# A minibinder for a Christensenella methyltransferase domain protein

The starting design is a helical minibinder of 77 residues: GLIEELFKLLKEFIEIAKGKDGAFELIELWEELEDVIKKLKEEARKTGKDTEEFRKFIKEAEDTIDDNLINHFAKYV

Its target is a methyltransferase domain protein from Christensenella: MKTPDEVLQNCKRPEGEIGEQTIRRMNESHAELTTWGFSHFDVEDSAAVLDIGCGGGKALKQLSQRTRKGKLFGIDYSETSVRVAKQENEADVASGKMEVVHGSVSDLPFRDGMFDLVTTVESYYFWPDLAHDFREVRRVMKPGGIFAIVAEMYNHDSQSEEDKYIVKTLKMHNNTPEELKTMLKEAGFMEVTVDTRKEKGWLCAIATK

Modelled complex:
């Protein structure tokens, strides 16, 4: 019998059979959030796109449909997530339209100025060092490129005790919209906006290089 | 008995796990389920009823608990 803590830790870094089950459930539960978040930007049909913390690859699948001539990359810290993401996007991986790699946001295996669009969905809370990591994201972006952060939790006056428990247990960053905006500006992003749907606890930050 | 208590707790656990909120309630029920299952295993061992059928029944209960716990916490992250 698995403990609640073991299950929660697999939400952060999926491993083994529990990790695979968790990834597939998160793909299902995050679909509406991802669609809402991705409505905050337009992208060229031929864009170069990176999804950081790509999980089971559901966000990558949505992005691929919007960039029919584009080139897409996913990166995830979990090897289990990388495998599931490749399975979820088998056709695009087989054709070479999409690549999914195992790695860290803190040391992205991409050259400077490569991407028109960088996305991250339900991932930034777990990044080791937001100041450093936001600069690494900016490094791989083209001038005029867009960085989108999509989250179903943020710090606010009405944050539930259950959300606070999850934040503490998983050692998540728990930022207000203003704190996140400030950190993105300090990393060198221009034109930072943060939209929220308070009734859902949803946040979408859009930052331009 | 313990079997009746197990089914009562399982039913409640599954119902709470379907909801959007309820992580604290679910954790509390999980602790109660762990305790009842431990007592069932000890009783079966002491009374010579630790059969293959009993072990299969317990495994199915444990798998149900695991599945519902995973489904619930996947909604937070």
């Amino acid at each position: 019998m698995k403990t609640p803590d073991e299950v929660l830790q697999n939400c952060k870094r999926p491993e083994g059979e529990i990790g695979e089950q968790t990834i597939r459930r998160m793909n299902e539960s995050h679909a509406e959030l991802t669609t809402w978040g991705f409505s905050h930007f337009d992208v060229e049909d031929s864009a170069a796109v990176l999804d950081i913390g790509c999980g089971g690859g559901k966000a990558l699948k949505q992005l691929s449909q919007r960039t029919r001539k584009g080139k897409l990359f996913g990166i995830d810290y979990s090897e289990t997530s990388v495998r599931v993401a490749k399975q979820e996007n088998e056709a695009d991986v087989a054709s070479g339209k999409m690549e999914v790699v195992h790695g860290s946001v803190s040391d992205l295996p991409f050259r400077d100025g490569m991407f028109d669009l960088v996305t991250t969905v339900e991932s930034y809370y777990f990044w080791p060092d937001l100041a450093h990591d936001f600069r690494e994201v900016r490094r791989v972006m083209k001038p005029g490129g867009i960085f989108a952060i999509v989250a179903e939790m943020y710090n606010h006056d009405s944050q539930s005790e259950e959300d606070k428990y999850i934040v503490k247990t998983l050692k998540m960053h728990n930022n207000t919209p203003e704190e996140l905006k400030t950190m993105l500006k300090e990393a060198g992003f221009m034109e930072v906006t943060v939209d929220t749907r308070k009734e859902k606890g949803w946040l979408c930050a859009i930052a331009t290089k | 008995g313990l079997i009746e208590e197990l089914f009562k707790l399982l039913k409640e656990f599954i119902e709470i796990a379907k909801g959007k909120d309820g992580a604290f309630e679910l954790i509390e029920l999980w602790e109660e389920l762990e305790d009842v299952i431990k007592k069932l295993k000890e009783e079966a061992r002491k009374t010579g009823k630790d059969t293959e059928e009993f072990r299969k029944f317990i495994k199915e209960a444990e798998d149900t608990i695991d599945d519902n716990l995973i489904n619930h916490f996947a909604k937070y992250v």

The binder's second and third helices meet the target's N-terminal residues, M1 to L8. Helix 2 also rests against target E162 and Y165, while helix 3 runs past target T22 and R25, placing the binder's terminal V77 beside target C11 and F126. All structures and binding effects described here are computed and would need confirming by experiment.

## Round 1: A74->T/K75->Q

In helix 3, binder A74 lies against target R25 and M26, with a backbone hydrogen bond to S29, while K75 grazes target S29 and E152. The variant far outperforms the start in silico and becomes the current lead.

T74 keeps alanine's contacts and Q75 stays peripheral. Binder V77 gains target Y125 and L170, although G22 loses its hydrogen bond to target E162 and D21 nears the target's like-charged D163. A better-seated C-terminus may explain the gain, which cannot be assigned to either mutation alone.

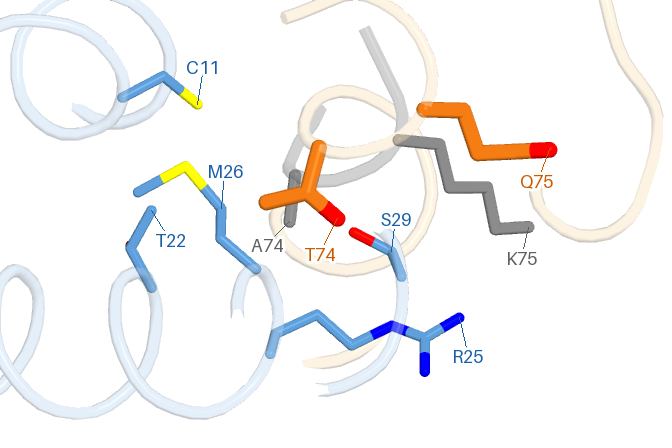
A74->T/K75->Q near target R25, M26 and S29, with old side chains gray, new ones orange and target residues blue. The close-ups each come from a single predicted structure, whose polar contacts are dashed; only those that persist from model to model count as bonds in the text.

## Round 2: K8->R/I14->T/A23->L/L69->Q

Binder K8 and I14, in helix 1, make no lasting target contact. A23 in helix 2 touches target E162, and L69 in helix 3 touches target P4 and V7. The set is predicted to be beneficial and is carried into the current lead.

L23 extends to target Y165 and I166, and Q69 exchanges contact with target P4 for a hydrogen bond to the K2 backbone. Binder K20 gains a salt bridge with target D163, and I37 reaches target M1. The added packing and polar anchoring plausibly both help.

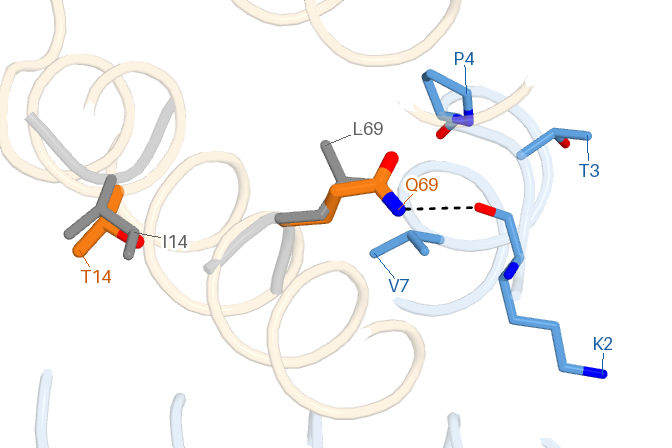
L69->Q and I14->T, shown with target K2, T3, P4 and V7.

## Round 3: D67->N/N71->D

On helix 3, binder D67 brushes target Q21, and N71 hydrogen-bonds to target R25. The pair is predicted to be neutral, so the current lead stands.

N67 remains marginal, and D71 forms a salt bridge with target R25. The charge may gain little over the hydrogen bond it replaces.

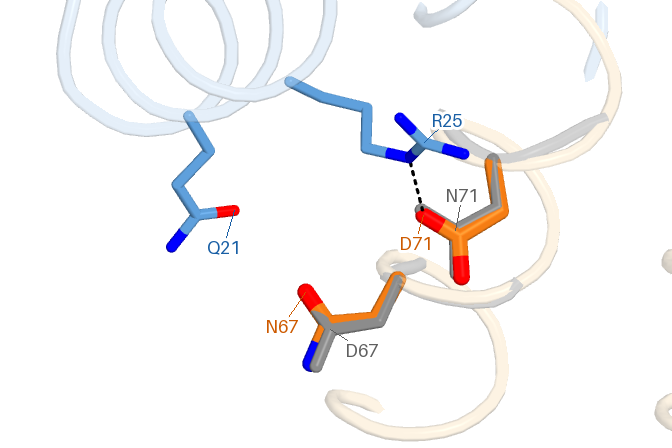
N71->D/D67->N beside target Q21 and R25.

## Round 4: I70->K/Y76->F

Binder I70 nestles among target I18, Q21, T22 and R25, while Y76 contacts target M153, E162 and I166. In silico, the variant falls far below the current lead.

No reliable binding geometry emerges. Lysine may be unwelcome near target R25, or the tyrosine hydroxyl may be missed.

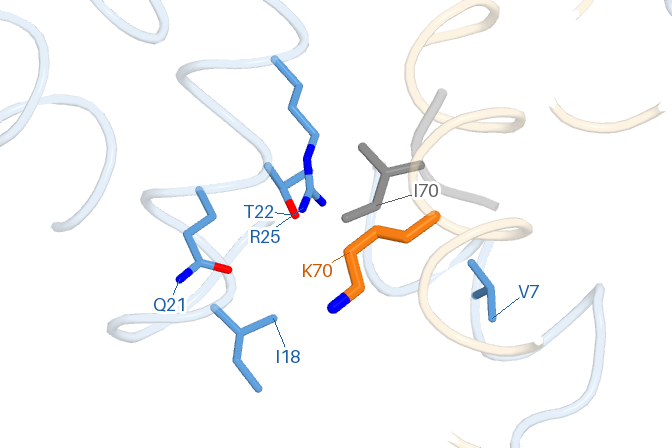
I70->K among target I18, Q21, T22 and R25.

## Round 5: L23->R/E62->F/Y76->E/V77->L

Binder L23 and Y76 both touch target E162 and I166, and E62 touches target M1. V77 occupies a pocket of target C11, Y125, F126, L170 and M172. The combination is predicted to be strongly deleterious.

The complex cannot be modelled with confidence. Possible causes include lost nonpolar packing and repulsion between the new E76 and target E162.

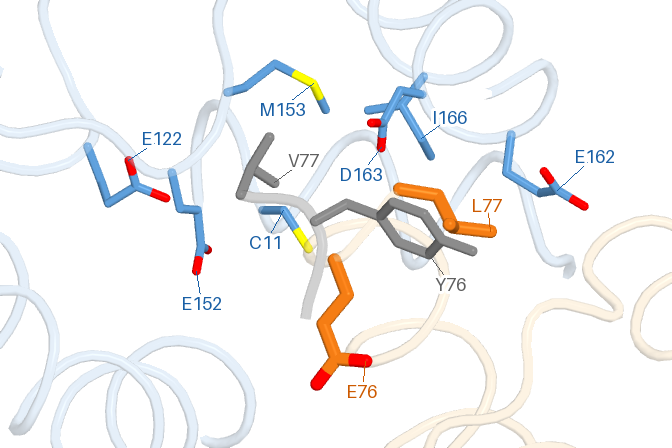
V77->L/Y76->E overlaid on the earlier pose, near target C11, E152, E162 and I166.

## Round 6: E34->D/N71->D

Binder E34, in helix 2, rests on target M1, and N71 bonds to target R25. This variant roughly matches the current lead in silico and is not kept.

The shorter D34 still reaches target M1, and D71 pairs with target R25, while Y76 loses target M153. These shifts appear to matter little overall.

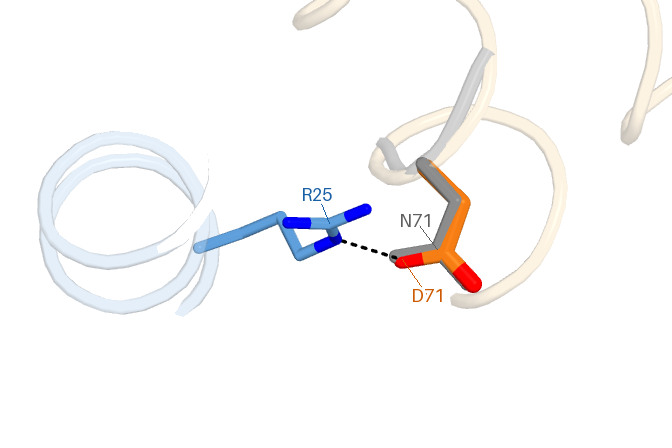
N71->D facing target R25.

## Round 7: D21->E/N71->D

Binder D21, a loop residue skimming target E162, is lengthened, and N71 again turns acidic opposite target R25. The predicted effect is neutral, leaving the current lead unchanged.

E21 stays at the fringe, and the D71 salt bridge again brings no evident advantage.

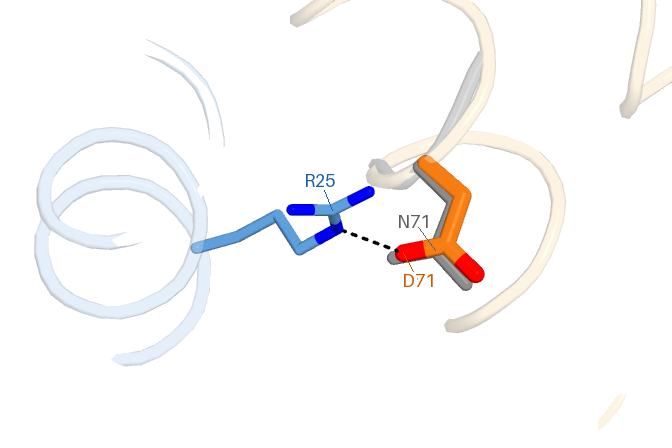
N71->D alongside target R25.

## Round 8: L23->R/W30->T/D66->W/T74->H

Binder W30 covers target M1 to P4 and, like D66, hydrogen-bonds to the target's K2 backbone. L23 meets target E162, Y165 and I166, and T74 meets target R25 and M26. The variant underperforms severely in silico.

Its placement is uncertain. Shrinking position 30 while enlarging 66 and 74 could spoil the fit, as could a charge at 23.

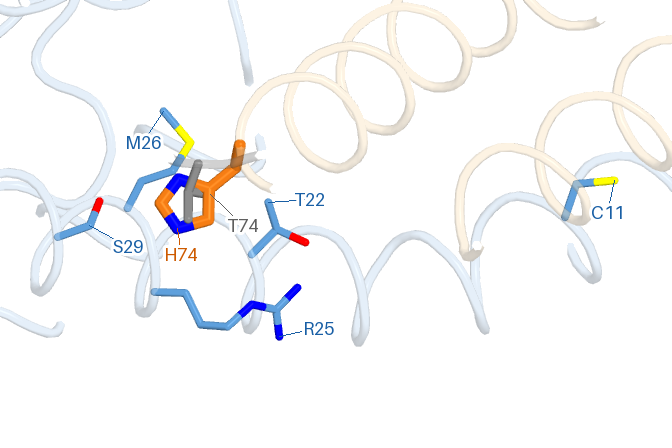
T74->H near target T22, R25, M26 and S29.

## Round 9: W30->Y/D66->N

Binder W30 and D66, both bonded to the target's K2 backbone, become tyrosine and asparagine. The change is predicted to be neutral and is not adopted.

Y30 covers the same residues without the hydrogen bond. N66 keeps its bond and trades target M1 for I18. An aromatic ring and a small polar group seem sufficient here.

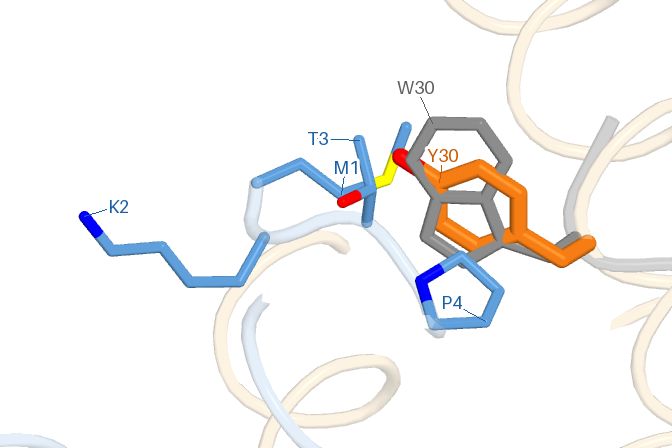
W30->Y against target M1, K2, T3 and P4.

## Round 10: E62->R/F73->Q

In helix 3, binder E62 adjoins target M1, and F73 sits on target P4, V7 and L8. A large deleterious effect is predicted.

No dependable pose is found. Replacing a ring with an amide on this hydrophobic patch is a likely cause, though the charge reversal at 62 may contribute.

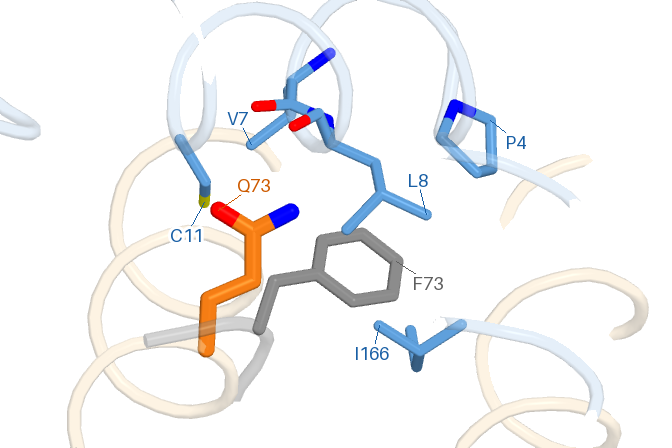
F73->Q overlaid on the earlier pose, near target P4, V7 and L8.

## Round 11: D21->E/I27->L/W30->Y/N71->D

Binder I27 bridges target P4 and Y165. D21, W30 and N71 face the target's E162, N-terminus and R25, respectively. In silico the variant is about level with the current lead, which stays.

L27 preserves the bridge, Y30 retains both packing and hydrogen bond, E21 remains peripheral, and D71 pairs with target R25. Similar side chains apparently do similar work.

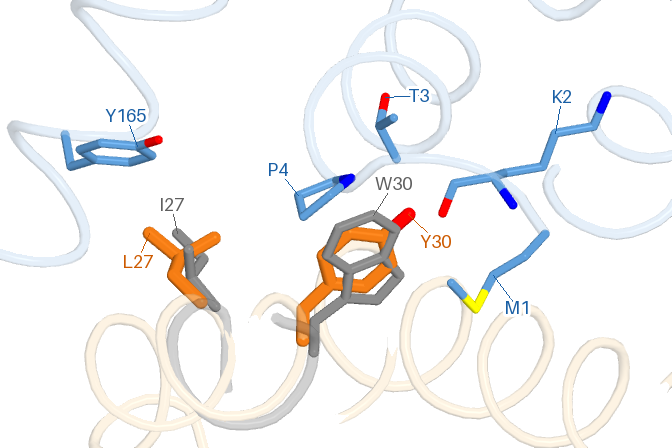
W30->Y/I27->L with target M1 to P4 and Y165.

## Round 12: E34->D/E62->L/D66->V/I70->K

Binder E34, E62 and D66 surround target M1, while I70 lies by target I18 and T22. The result underperforms by a wide margin in silico.

The binder cannot be placed reliably. Valine's side chain cannot hydrogen-bond to the target's K2 backbone, and K70 recurs from round 4, making both suspects.

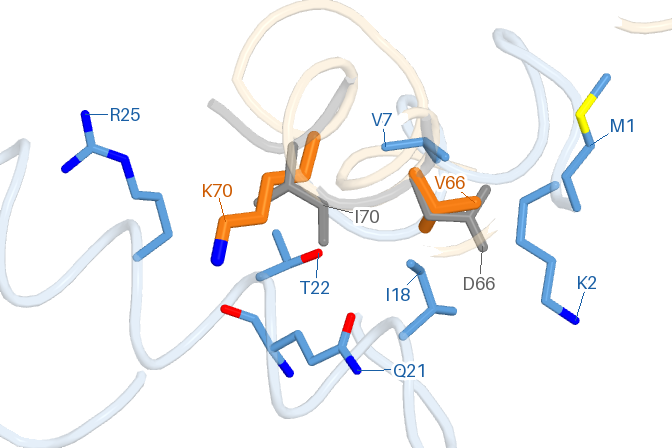
D66->V/I70->K overlaid on the earlier pose, near target K2, I18, T22 and R25.

## Round 13: I70->T/F73->L/Q75->R/V77->H

Binder I70, F73 and V77 supply nonpolar contacts around target T22, V7 and C11, respectively; Q75 hardly reaches target E152. These mutations are predicted to be highly deleterious together.

The binder adopts a different pose, with L73 touching only target V7 and the other new residues making no stable contact. Weakening several hydrophobic anchors at once probably dislodges helix 3.

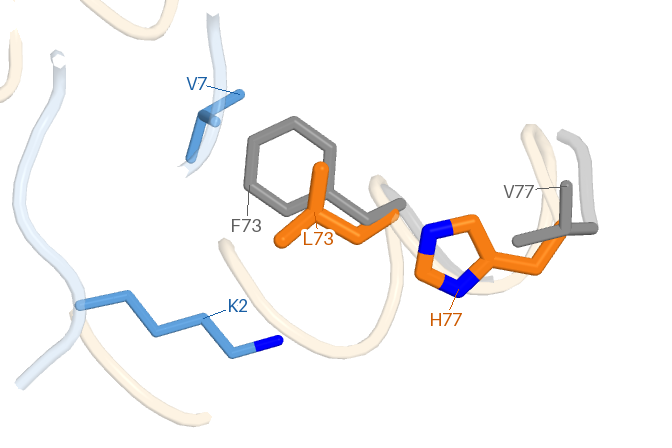
V77->H/F73->L with target K2 and V7, the old binder overlaid on the new pose.

## Round 14: F24->Y/W30->T/Y76->H/V77->L

Binder F24 leans on target E161, E162 and Y165, and W30 on the target's N-terminus. Y76 touches target M153, E162 and I166, and V77 fills its pocket. The variant greatly underperforms the current lead in silico.

Y24 disengages, T30 retains only target P4, and the binder's K20 salt bridge disappears. L77 gains target I166 but loses F126 and L170. New hydrogen bonds from H76 to target E162 and D163, and from binder H72 to E162, seemingly cannot repay the lost packing.

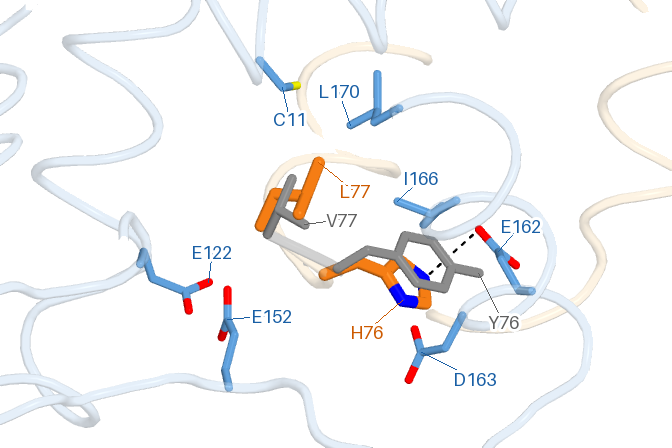
V77->L/Y76->H near target C11, E162, D163, I166 and L170.

## Round 15: D67->L/I70->Y

Binder D67 only grazes target Q21, whereas I70 fits against target I18, Q21, T22 and R25. The pair is predicted to be sharply deleterious.

L67 remains marginal. Y70 leaves target Q21 and R25 for V7 and N10, and binder K20, I37 and Y76 lose contacts. The ring may be too bulky, although its effect is not isolated.

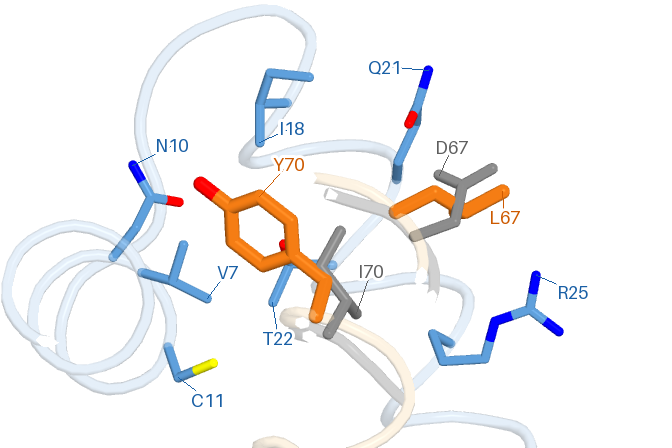
I70->Y/D67->L near target V7, N10, I18, Q21, T22 and R25.

## Round 16: Q69->L/T74->A

Binder Q69, bonded to the target's K2 backbone, and T74, against target R25 and M26, revert to their starting identities. In silico, the reversion underperforms heavily.

L69 regains target P4 but forfeits the hydrogen bond, while A74 keeps its packing and makes a backbone bond to target S29. Binder K20, I37 and Y76 lose target D163, M1 and M153, respectively. Q69, T74 or both may therefore help seat the whole binder.

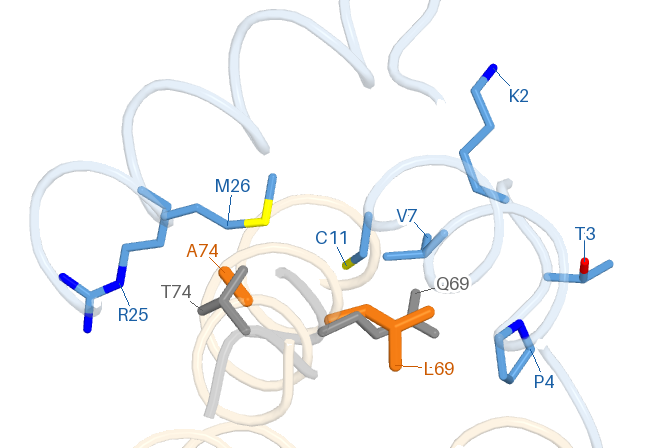
T74->A/Q69->L with target K2, P4, V7, R25 and M26.

## The final design and what the target favors

The best design comes from round 2 and carries K8->R/I14->T/A23->L/L69->Q/A74->T/K75->Q. It far outperforms the start in silico, with a confidently predicted interface.

Its sequence is: GLIEELFRLLKEFTEIAKGKDGLFELIELWEELEDVIKKLKEEARKTGKDTEEFRKFIKEAEDTIDDNQINHFTQYV

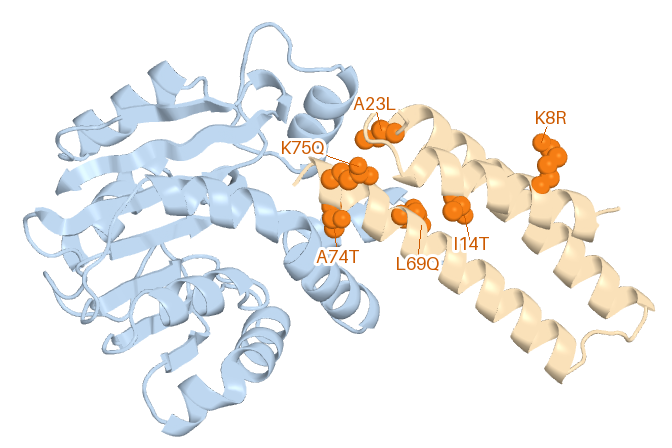
The final complex, with the target pale blue, the binder pale orange and side chains changed from the start as orange spheres.

The predictions favor closely fitted hydrophobic side chains on the binder: I70 against target I18 and T22, F73 on target P4, V7 and L8, and V77 in the pocket around target C11 and F126. Binder L23, F24 and Y76 cover the target helix bearing E162, Y165 and I166. At the target's N-terminus, they favor an aromatic residue at binder position 30 and side chains at 66 and 69 that hydrogen-bond to the K2 backbone, with Q69 best kept together with T74.

Conservative mutations at binder positions 21, 27, 34, 67 and 71 appear neutral. The predictions disfavor combinations that put charge or bulk at 70, remove the ring at 30 or 73, or trade nonpolar packing for polar contacts. Because the mutations come in groups, each single-position preference remains an inference.